# Mutations of an Antibody Fv at the C-Terminal Helix of a Bacterial uL29

The target's chain ends in a methionine, a flexible, greasy side chain beside a helix rich in charged residues. That contrast defines the site: a binder has to cover a hydrophobic tip and also satisfy arginines, acids and polar groups nearby. The target is the large ribosomal subunit protein uL29 from Candidatus Levybacteria, and the binder is an antibody Fv, with chains VH and VL. All structures were computationally predicted, and all outcomes were computed from the modelled interfaces; nothing was measured.

Target: MKKNELVDLKGKTTDELRRLLLEKREELGKLKIDLSRAKSKDVNQVRNERKDIARILTILSIKEGEQSRSRQMRDEAM

Starting design: VH: EVQLVESGGGLVQPGGSLRLSCAASGFTVSSYPIHWVRQAPGKGLEWVASIYAGKGRTSYADSVKGRFTISADTSKNTAYLQMNSLRAEDTAVYYCARLEELTYDGLGVLVLAYWGQGTLVTVSS VL: DIQMTQSPSSLSASVGDRVTITCRASQSFSAGLAWYQQKPGSAPSLLIYSATTLHSGVPSRFSGSRSGTDFTLTISSLQPEDFATYYCQQNWSGRRHTFGQGTKVEIK

Predicted starting complex, target first:
Amino acid sequence: MKKNELVDLKGKTTDELRRLLLEKREELGKLKIDLSRAKSKDVNQVRNERKDIARILTILSIKEGEQSRSRQMRDEAM
Amino acid sequence: EVQLVESGGGLVQPGGSLRLSCAASGFTVSSYPIHWVRQAPGKGLEWVASIYAGKGRTSYADSVKGRFTISADTSKNTAYLQMNSLRAEDTAVYYCARLEELTYDGLGVLVLAYWGQGTLVTVSS
Amino acid sequence: DIQMTQSPSSLSASVGDRVTITCRASQSFSAGLAWYQQKPGSAPSLLIYSATTLHSGVPSRFSGSRSGTDFTLTISSLQPEDFATYYCQQNWSGRRHTFGQGTKVEIK
């Protein structure tokens, strides 16, 4: 994933990231099938998709933690 | 339509007292935190006090603690700021405002989205 | 309590200029920050919330950004109606609100 695409990930909403995650998981599944059936020999595509999925999950985890803290702090500050 | 209207400002001598009113319409005063924010002539905004009557919560700035009391009367849909032991540095336009919770993607802030027109308090000999 | 230090205190600019105002928090916090515009004789009005989100009806020439404890309001092309005083605000100190001291934007 290119550097500007990584910056774009951090700017996405959690709903957008979940949709992208689903797309990436579907792409990974197709790449794994193509590799196992010798339709492709490019193991770097599988590795790159796994890295992208891991990156998305990390950003989601961070954002969800921020959302929870934000709600708690707003409730206390009212 | 949400409205806040301040009243009760005027000229008072140091050591005197004054009660400001914040009449609310378009919402129930106990359902939202109501804040007083003041602005001395030519100066910036200074938060003074808040009340969330529905949760029984009040807060005060250190500069007014012990001298000012914020309250609300739900039957009149009005918040009040009782100001005692007034000083020259209390001279300001006093605004009341309603606190709003605004969120985006589950992150939020508490902002003063609705403001009254202000009422002037002058503390002078 | 979180203190908000706003800079500059005032600036002079011409119509069409790019204007940048900074607000620095004394501590890191996870929630965003609000920006208000105040014209003489009027109450403040909400401009930006959550550091970057424009309030309804605010022109797109206004933008907000955050880097750590530094928050920035930018006006990309100053208009005559933008000559006003701008305040940042946060409310993380246990229902105690803190405003920056304000930035007056004046006609050069």

Residues are numbered sequentially along each chain. In the starting design, VH P33, Y52, E101 and L110 and VL R95 all contacted the target's M78, and VH R57 hydrogen-bonded to the backbone of the target's D75 and M78. Farther along, VH D105 and L107 in CDR-H3 met the target's T13, T14, E66 and Q67. This design was the first reference; each round was compared with the reference then in force.

## 1. VH G106Y

G106 sat in CDR-H3, where it made only slight contact with the target's Q67, S70 and R74. The mutation put a large aromatic side chain where there had been none.

VH G106Y vs. the reference: much weaker, by prediction. The modelled complex was too uncertain for new contacts to be read. The added bulk may not have fitted this version of the loop. The reference was retained.

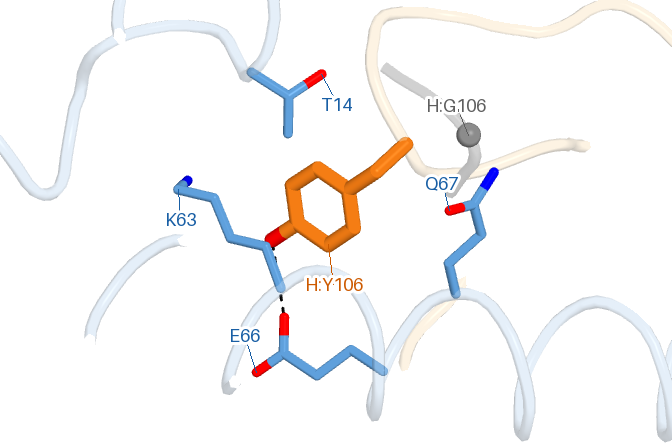
VH G106Y near the target's T14, K63, E66 and Q67, with the old side chain in gray, the new one in orange and target residues in blue. Only one of the repeated predictions is pictured each time, with dashes for its possible hydrogen bonds; some don't hold up in repeat predictions, and the text doesn't count them.

## 2. VH R57K + VH D105G + VL R95N

R57, in CDR-H2, hydrogen-bonded to the backbone of the target's D75 and M78. D105, in CDR-H3, contacted T13 and T14, hydrogen-bonded to T14's side chain and backbone, and made a backbone hydrogen bond to Q67. VL R95, in CDR-L3, hydrogen-bonded to the backbone of E76 and lay against A77 and M78.

Given the three mutations, the model expected greatly diminished binding, and the reference stood. No reliable interface emerged. Glycine cannot replace the aspartate side chain's bonds to T14, which probably contributed, but the round did not separate the three changes.

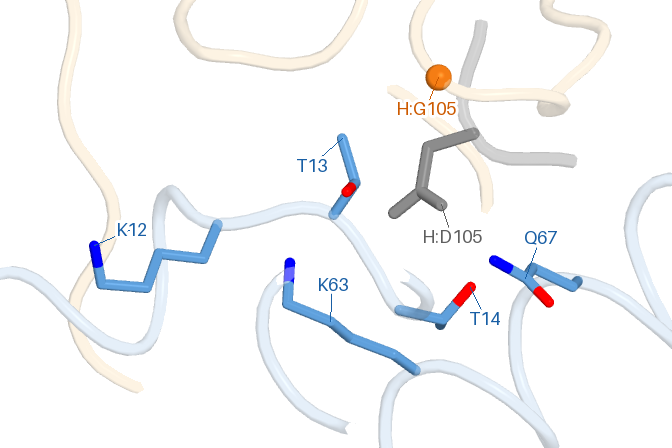
VH D105G, shown with the target's K12, T13, T14, K63 and Q67.

## 3. VL G32L

G32, in CDR-L1, had no steady contact with the target. Leucine added a hydrophobic side chain there.

Against the target, VL G32L made for a much worse binder in the prediction, and it was not carried forward. The complex was not modelled with confidence. Since G32 had touched nothing consistently, the contacts do not explain the size of the loss.

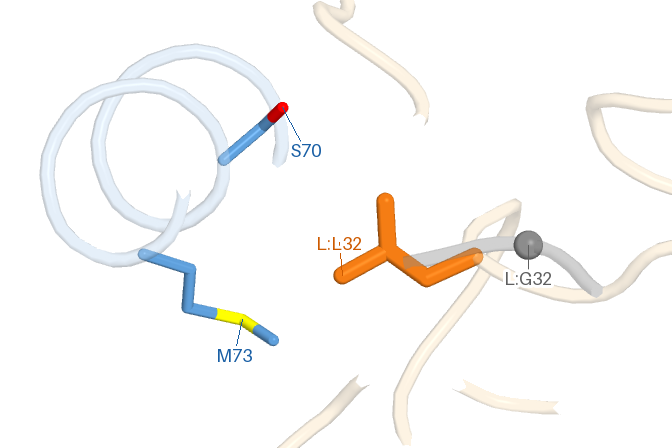
VL G32L beside the target's S70 and M73.

## 4. VH G106S + VL S30R

G106 again offered only slight contact with the target's Q67, S70 and R74. S30, in CDR-L1, had no steady contact. One mutation added a small polar side chain, the other a long, positively charged one.

For the paired variant, the predicted binding affinity declined sharply, so the reference was unchanged. Its interface could not be resolved. The earlier contacts give no clear reason, and the effects of the two mutations cannot be told apart.

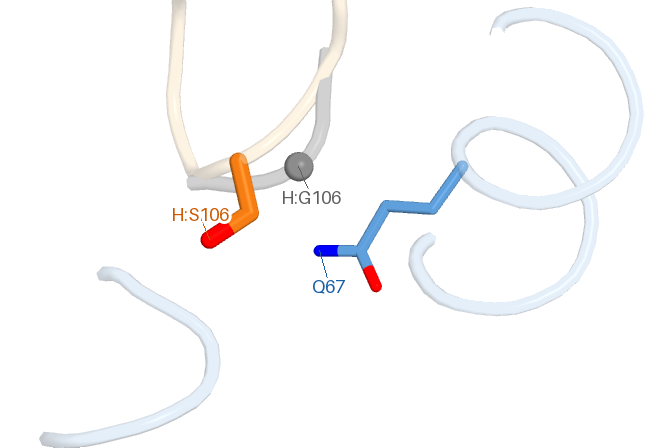
VH G106S and the target's Q67.

## 5. VH G106V + VH L110W + VL W92Y

L110, in CDR-H3, lay against the target's R74, A77 and M78, while VL W92, in CDR-L3, contacted M73. G106 contributed only its slight contacts with Q67, S70 and R74. The mutations enlarged the side chains at 106 and 110 and exchanged one aromatic residue for another at 92.

The triple variant vs. the reference: far weaker, as predicted, and it was set aside. No dependable arrangement of the chains was obtained. The extra bulk in CDR-H3 may have been poorly tolerated, though no single mutation can be blamed.

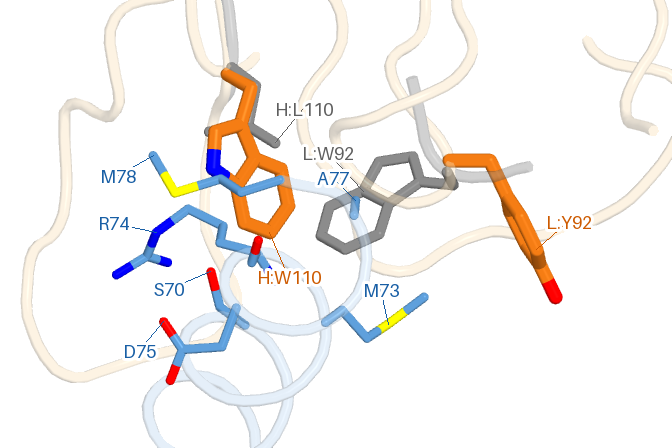
VH L110W and VL W92Y laid onto the earlier design's pose, with the target's S70, M73, R74, D75, A77 and M78.

## 6. VH D105Y + VH G106V

D105 still held T14 through side-chain hydrogen bonds, touched T13, and used its backbone to bond to Q67. G106 beside it made only slight contacts. The pair replaced a small acid with a large aromatic residue and added a branched hydrophobic one.

Given this pair, the model expected binding to be greatly diminished; the starting design remained the reference. The prediction did not settle on an interface. Losing the aspartate's negative charge and its bonds to T14 is a plausible cause, but G106V changed at the same time.

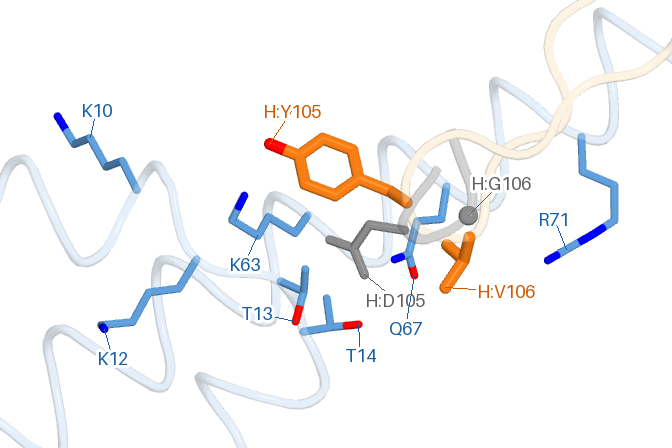
VH D105Y and G106V laid onto the earlier design's pose, near the target's K10, K12, T13, T14, K63, Q67 and R71.

## 7. VH L107Y + VH G108Q + VL N91F

L107 lay against the target's E66 and Q67, and G108 made a backbone hydrogen bond to S70. VL N91, in CDR-L3, only grazed A77. The mutations brought in two aromatic rings and, at 108, a long polar side chain.

Against the target, this combination made for a better binder by prediction, and all three mutations entered the reference. Y107 kept the contacts with E66 and Q67. Q108 kept the backbone bond to S70 while its side chain reached R71 and R74, hydrogen-bonding to R74. F91 lightly touched M73.

The pose also shifted. VH K55 gained contact with M78 and a hydrogen bond to its backbone, and R57 gained one to the backbone of E76. Contacts from VH Y104 to T13, and from VH L110 and VL R95 to M78, were lost. Q108's polar reach probably helped, but the credit is shared.

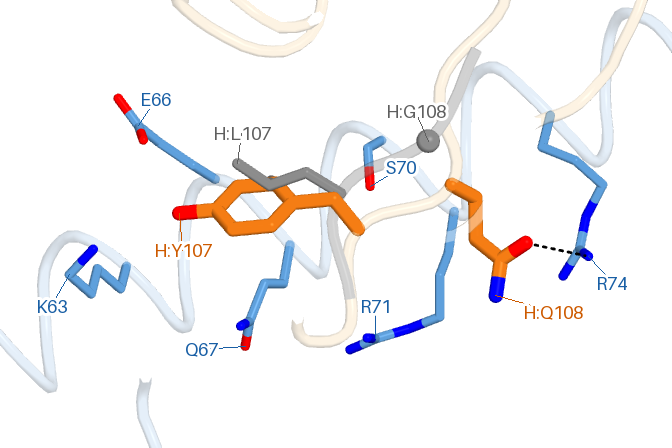
VH L107Y and G108Q, with the target's K63, E66, Q67, S70, R71 and R74.

## 8. VH P33L + VH Y52V + VH R57Y

P33, in CDR-H1, and Y52, in CDR-H2, both lay against the target's M78. R57 now hydrogen-bonded to the backbone of D75 and E76. The mutations altered all three positions around the target's C-terminal end.

For this variant, the predicted binding affinity fell steeply, and the reference held. The new contacts could not be determined. Valine offers M78 less surface than tyrosine, and tyrosine lacks arginine's positive charge, so either change may have hurt.

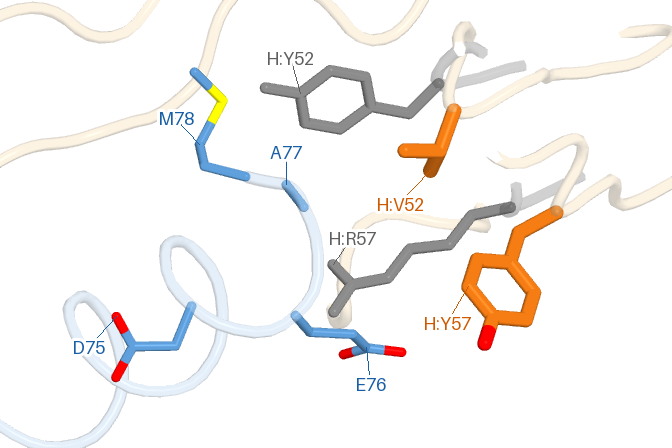
VH R57Y and Y52V laid onto the earlier design's pose, with the target's D75, E76, A77 and M78.

## 9. VH E101G + VH D105L + VH Q108N

E101, in CDR-H3, contacted the target's R74 and formed a salt bridge with it. D105 held T13, T14 and Q67 as before, and Q108 joined S70, R71 and R74. The mutations removed two acids and shortened the glutamine.

The triple variant vs. the reference: weaker, the model predicted, and it was not adopted. G101 only brushed M78. L105 kept T13 and the backbone bond to Q67 but lost its bonds to T14. N108 kept the backbone bond to S70 and contacted S70, R71 and R74, without the hydrogen bond to R74. VL Q27 and F29 also lost their contacts with R69 and S70. The loss of charged and polar partners probably mattered, in proportions that remain unknown.

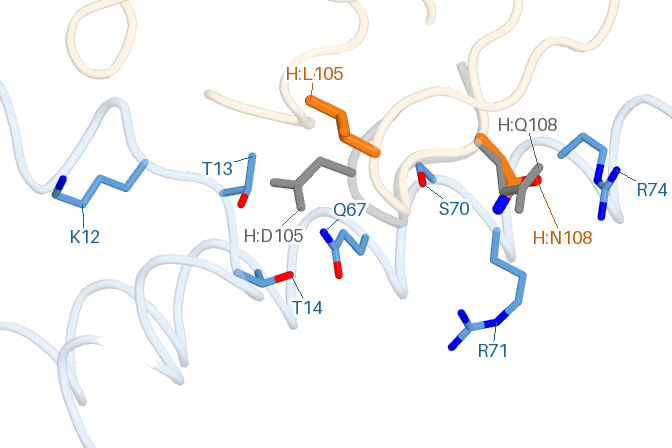
VH D105L and Q108N, with the target's K12, T13, T14, Q67, S70, R71 and R74.

## 10. VL W92Y

In the shifted pose, W92 made only light contact with the target's R69 and M73. This mutation was tested alone.

Given VL W92Y, the model expected binding to be essentially unaltered, and the reference kept its tryptophan. Y92 had the same light contacts with R69 and M73. Both side chains are aromatic, and neither seemed to carry much of the interface.

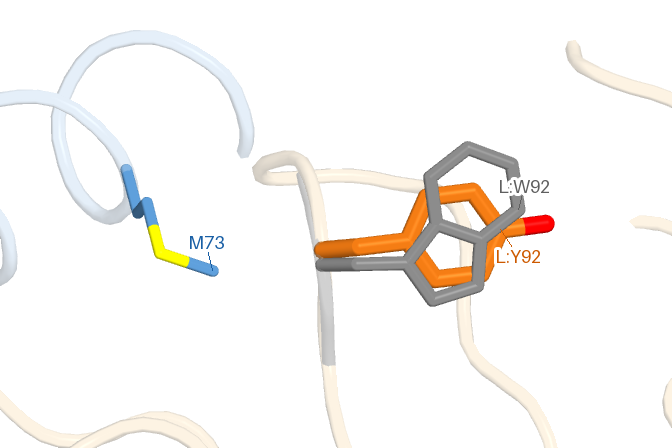
VL W92Y and the target's M73.

## 11. VH R57E + VH Y107I + VL G94M

R57 hydrogen-bonded to the backbone of the target's D75 and E76. Y107 lay against E66 and Q67, and VL G94, in CDR-L3, made a backbone hydrogen bond to E76. The mutations reversed a charge, removed an aromatic ring and added a long hydrophobic side chain.

Against the target, the trio made for a much worse binder in the prediction, leaving the reference as it was. The model gave no trustworthy placement. Glutamate would bring negative charge toward the acidic D75 and E76, a likely penalty, but its share cannot be isolated.

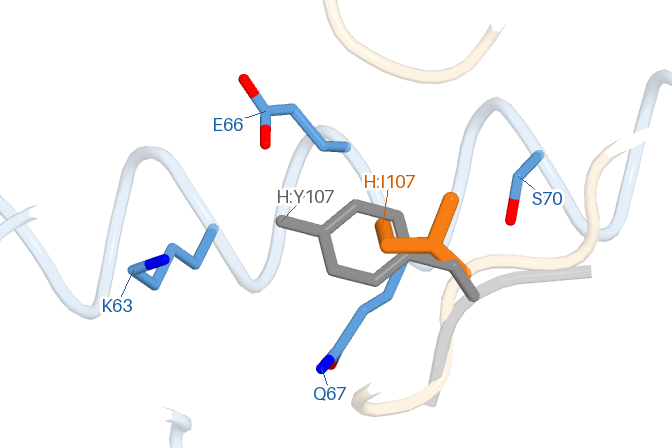
VH Y107I near the target's K63, E66, Q67 and S70.

## 12. VL Q27W

Q27, in CDR-L1, hydrogen-bonded to the target's R69. Tryptophan exchanged that polar side chain for a large aromatic one.

For the VL Q27W variant, the predicted binding affinity held steady, and Q27 stayed in the reference. W27 lay against R69 and M73 but made no hydrogen bond. Broader aromatic contact probably offset the lost polar one.

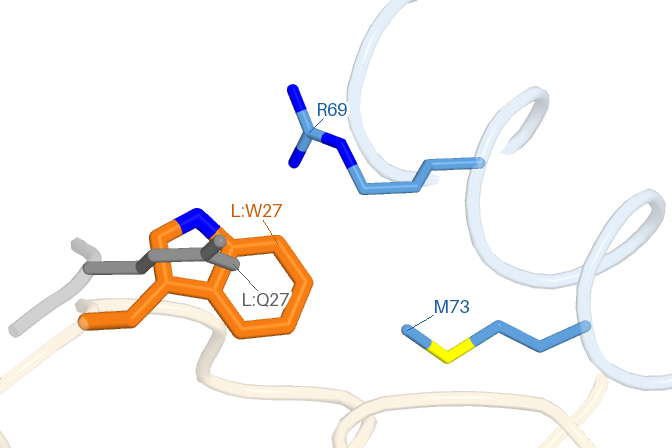
VL Q27W with the target's R69 and M73.

## 13. VH Y52F + VH L110P + VL S93N

Y52 lay against the target's M78, and L110 now contacted M73, R74 and A77. VL S93, in CDR-L3, made only slight contact with M73 and E76. The mutations removed a hydroxyl, replaced leucine with proline, and enlarged a small polar residue.

This variant vs. the reference: much weaker, according to the model, and it was discarded. Its contacts could not be assigned. Proline is smaller than leucine and may have covered less of the hydrophobic patch, but the combination leaves the cause open.

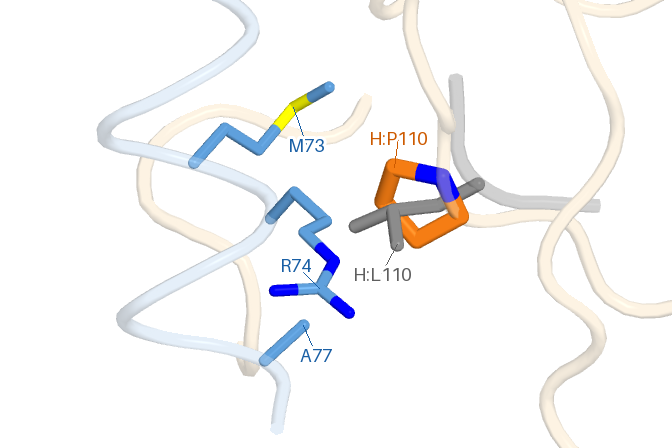
VH L110P beside the target's M73, R74 and A77.

## 14. VH E101Y + VL G32L

E101 contacted the target's R74 and held it in a salt bridge. VL G32 had no steady contact. The pair replaced the acid with an aromatic residue and the glycine with leucine.

Given these two mutations, the model expected improved binding, and both were carried forward. Y101 lay against R74 and also M78, giving up the salt bridge, while L32 lightly touched M73. The hydrogen bonds from VH R57 to the backbone of D75 and from VL Q27 to R69 were lost, as was VL F29's contact with S70.

The larger, uncharged ring probably suited M78 better than glutamate did. VL G32L had been predicted to do badly alone in the starting design, so its contribution here is uncertain.

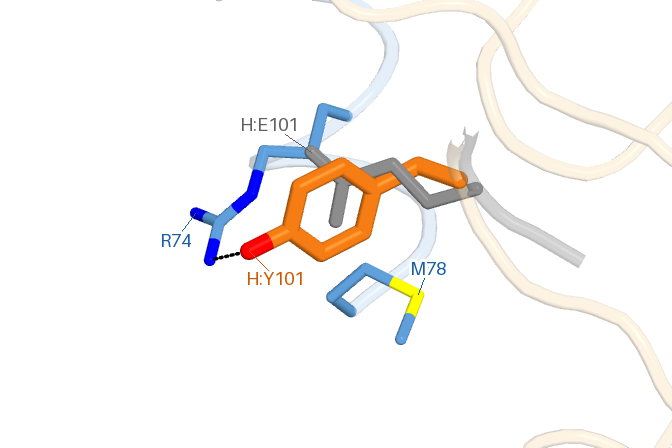
VH E101Y and the target's R74 and M78.

## 15. VH Y101E + VH Y107L + VL L32S

Y101 contacted the target's R74 and M78. Y107 now hydrogen-bonded to E66 as well as lying against E66 and Q67, and VL L32 touched M73 lightly. Two of the mutations restored residues from the starting design, and the third put serine at VL 32.

Against the target, this variant made for a worse binder by prediction, and the reference was kept. E101 regained its salt bridge with R74 but not the contact with M78. L107 still touched E66 and Q67, without the hydrogen bond, and S32 had no steady contact. R57 regained its bond to the backbone of D75. The loss of two aromatic residues probably outweighed the recovered charge pairing, though the three effects remain mixed.

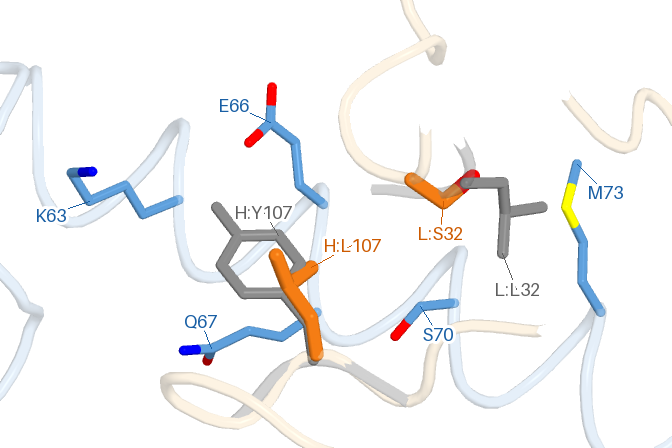
VH Y107L and VL L32S, with the target's K63, E66, Q67, S70 and M73.

## 16. VH G106Y

G106 grazed the target's Q67, S70 and R71. The mutation from the first round was repeated, now in a CDR-H3 carrying Y101, Y107 and Q108.

For the VH G106Y variant, the predicted binding affinity improved, and Y106 joined the reference. It contacted T14, D15 and Q67 and hydrogen-bonded to D15. Tyrosine's mix of aromatic surface and polarity plausibly suited this patch. The opposite prediction in the starting design suggests that the benefit depended on the surrounding residues.

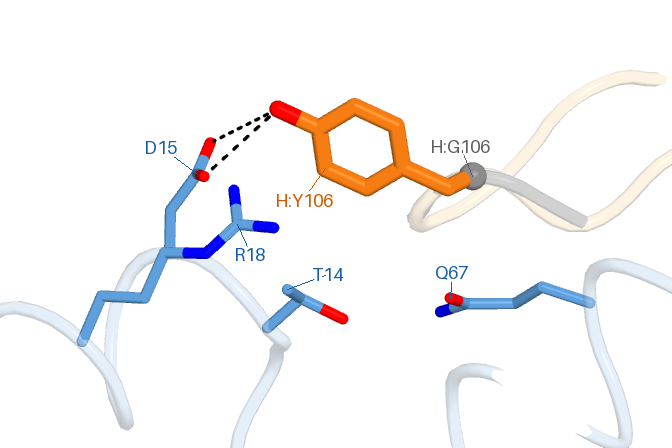
VH G106Y with the target's T14, D15, R18 and Q67.

## 17. VH K55V

K55, in CDR-H2, lay against the target's M78 and hydrogen-bonded to its backbone. Valine is shorter and uncharged.

VH K55V vs. the reference: far weaker, the model predicted, so the lysine was retained. V55 only skimmed M78. New contacts from VL A31 to E66 and from VL L32 to M73 did not make up the difference. As the only mutation in the round, it points to K55 itself, probably because valine's side chain cannot form the lost hydrogen bond.

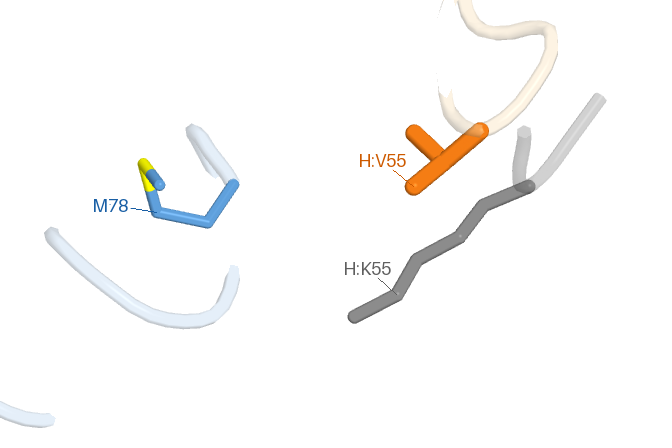
VH K55V at the target's M78.

## 18. VH D105L + VL S93H

D105 contacted the target's T13 and T14, hydrogen-bonded to T14's side chain and backbone, formed a salt bridge with K63, and made a backbone hydrogen bond to Q67. VL S93 lightly touched M73 and E76.

Given this pair, the model expected greatly diminished binding, and the reference stood. L105 kept only T13, and H93 only a light touch on E76. VH Q108 gained contact with S70, VL L32 with M73, and VL R95 a hydrogen bond to the backbone of E76. Leucine's lack of charge probably cost the interface its links to K63 and T14, although S93H was not tested separately.

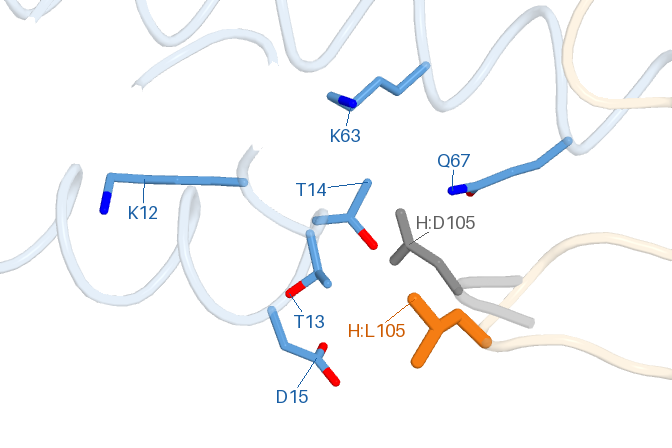
VH D105L among the target's K12, T13, T14, D15, K63 and Q67.

## The final design

The best design overall was the reference from round 16. It carried VH E101Y, G106Y, L107Y and G108Q, with VL G32L and N91F, and was predicted to bind far more strongly than the starting design.

Final design: VH: EVQLVESGGGLVQPGGSLRLSCAASGFTVSSYPIHWVRQAPGKGLEWVASIYAGKGRTSYADSVKGRFTISADTSKNTAYLQMNSLRAEDTAVYYCARLEYLTYDYYQVLVLAYWGQGTLVTVSS VL: DIQMTQSPSSLSASVGDRVTITCRASQSFSALLAWYQQKPGSAPSLLIYSATTLHSGVPSRFSGSRSGTDFTLTISSLQPEDFATYYCQQFWSGRRHTFGQGTKVEIK

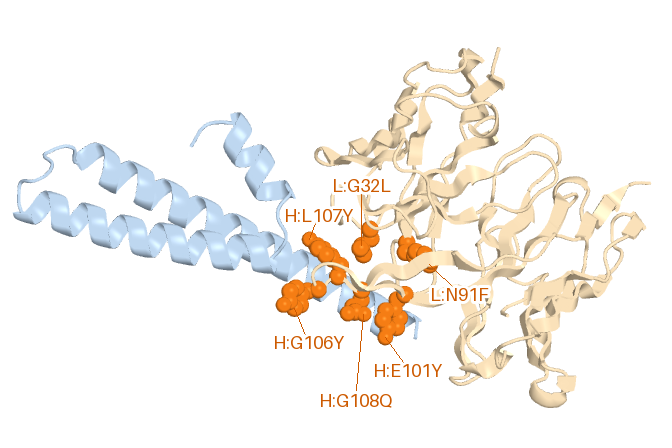
The whole final complex, with the target in pale blue, the binder in pale orange, and side chains that differ from the start as orange spheres.

## What this target wants from a binder

At the C-terminal end, the predictions favored hydrophobic and aromatic cover for M78 along with a hydrogen bond to its backbone. In the final model, VH P33, Y52, K55 and Y101 met that residue. K55 had the clearest support, since replacing it alone with valine was predicted to be very costly. A long side chain able to hydrogen-bond looks right there. R57 bonded to the backbone of E76, and lysine, tyrosine and glutamate at that position all appeared in much weaker variants, but always alongside other mutations.

At the T13, T14 and K63 patch, the predictions favored an acid at VH 105. Glycine, tyrosine and leucine there all accompanied losses, again never in isolation. Next to it, tyrosine at 106 was favored only once the surrounding loop had changed; the same mutation looked harmful in the starting design. A failed substitution may therefore merit another test after its neighbors change.

Along the helix, Y107 paired aromatic contact with a hydrogen bond to E66, and Q108 reached R71 and R74 while its backbone bonded to S70. Both belonged to a favorable combination, and variants that altered either one were weaker, though other changes were present each time. Leucine at VH 110 covered M73 and A77; tryptophan and proline there appeared only in poor combinations.

VL looked more forgiving at positions 27 and 92, where single aromatic substitutions left predicted binding about the same. VL 32 remains unresolved, because leucine there was unfavorable alone at the start but part of a later gain. For a new binder, the predictions favor keeping the lysine at VH 55 and the acid at VH 105, placing tyrosines where they can combine ring contact with polar bonds, and avoiding negative charge facing D75 and E76.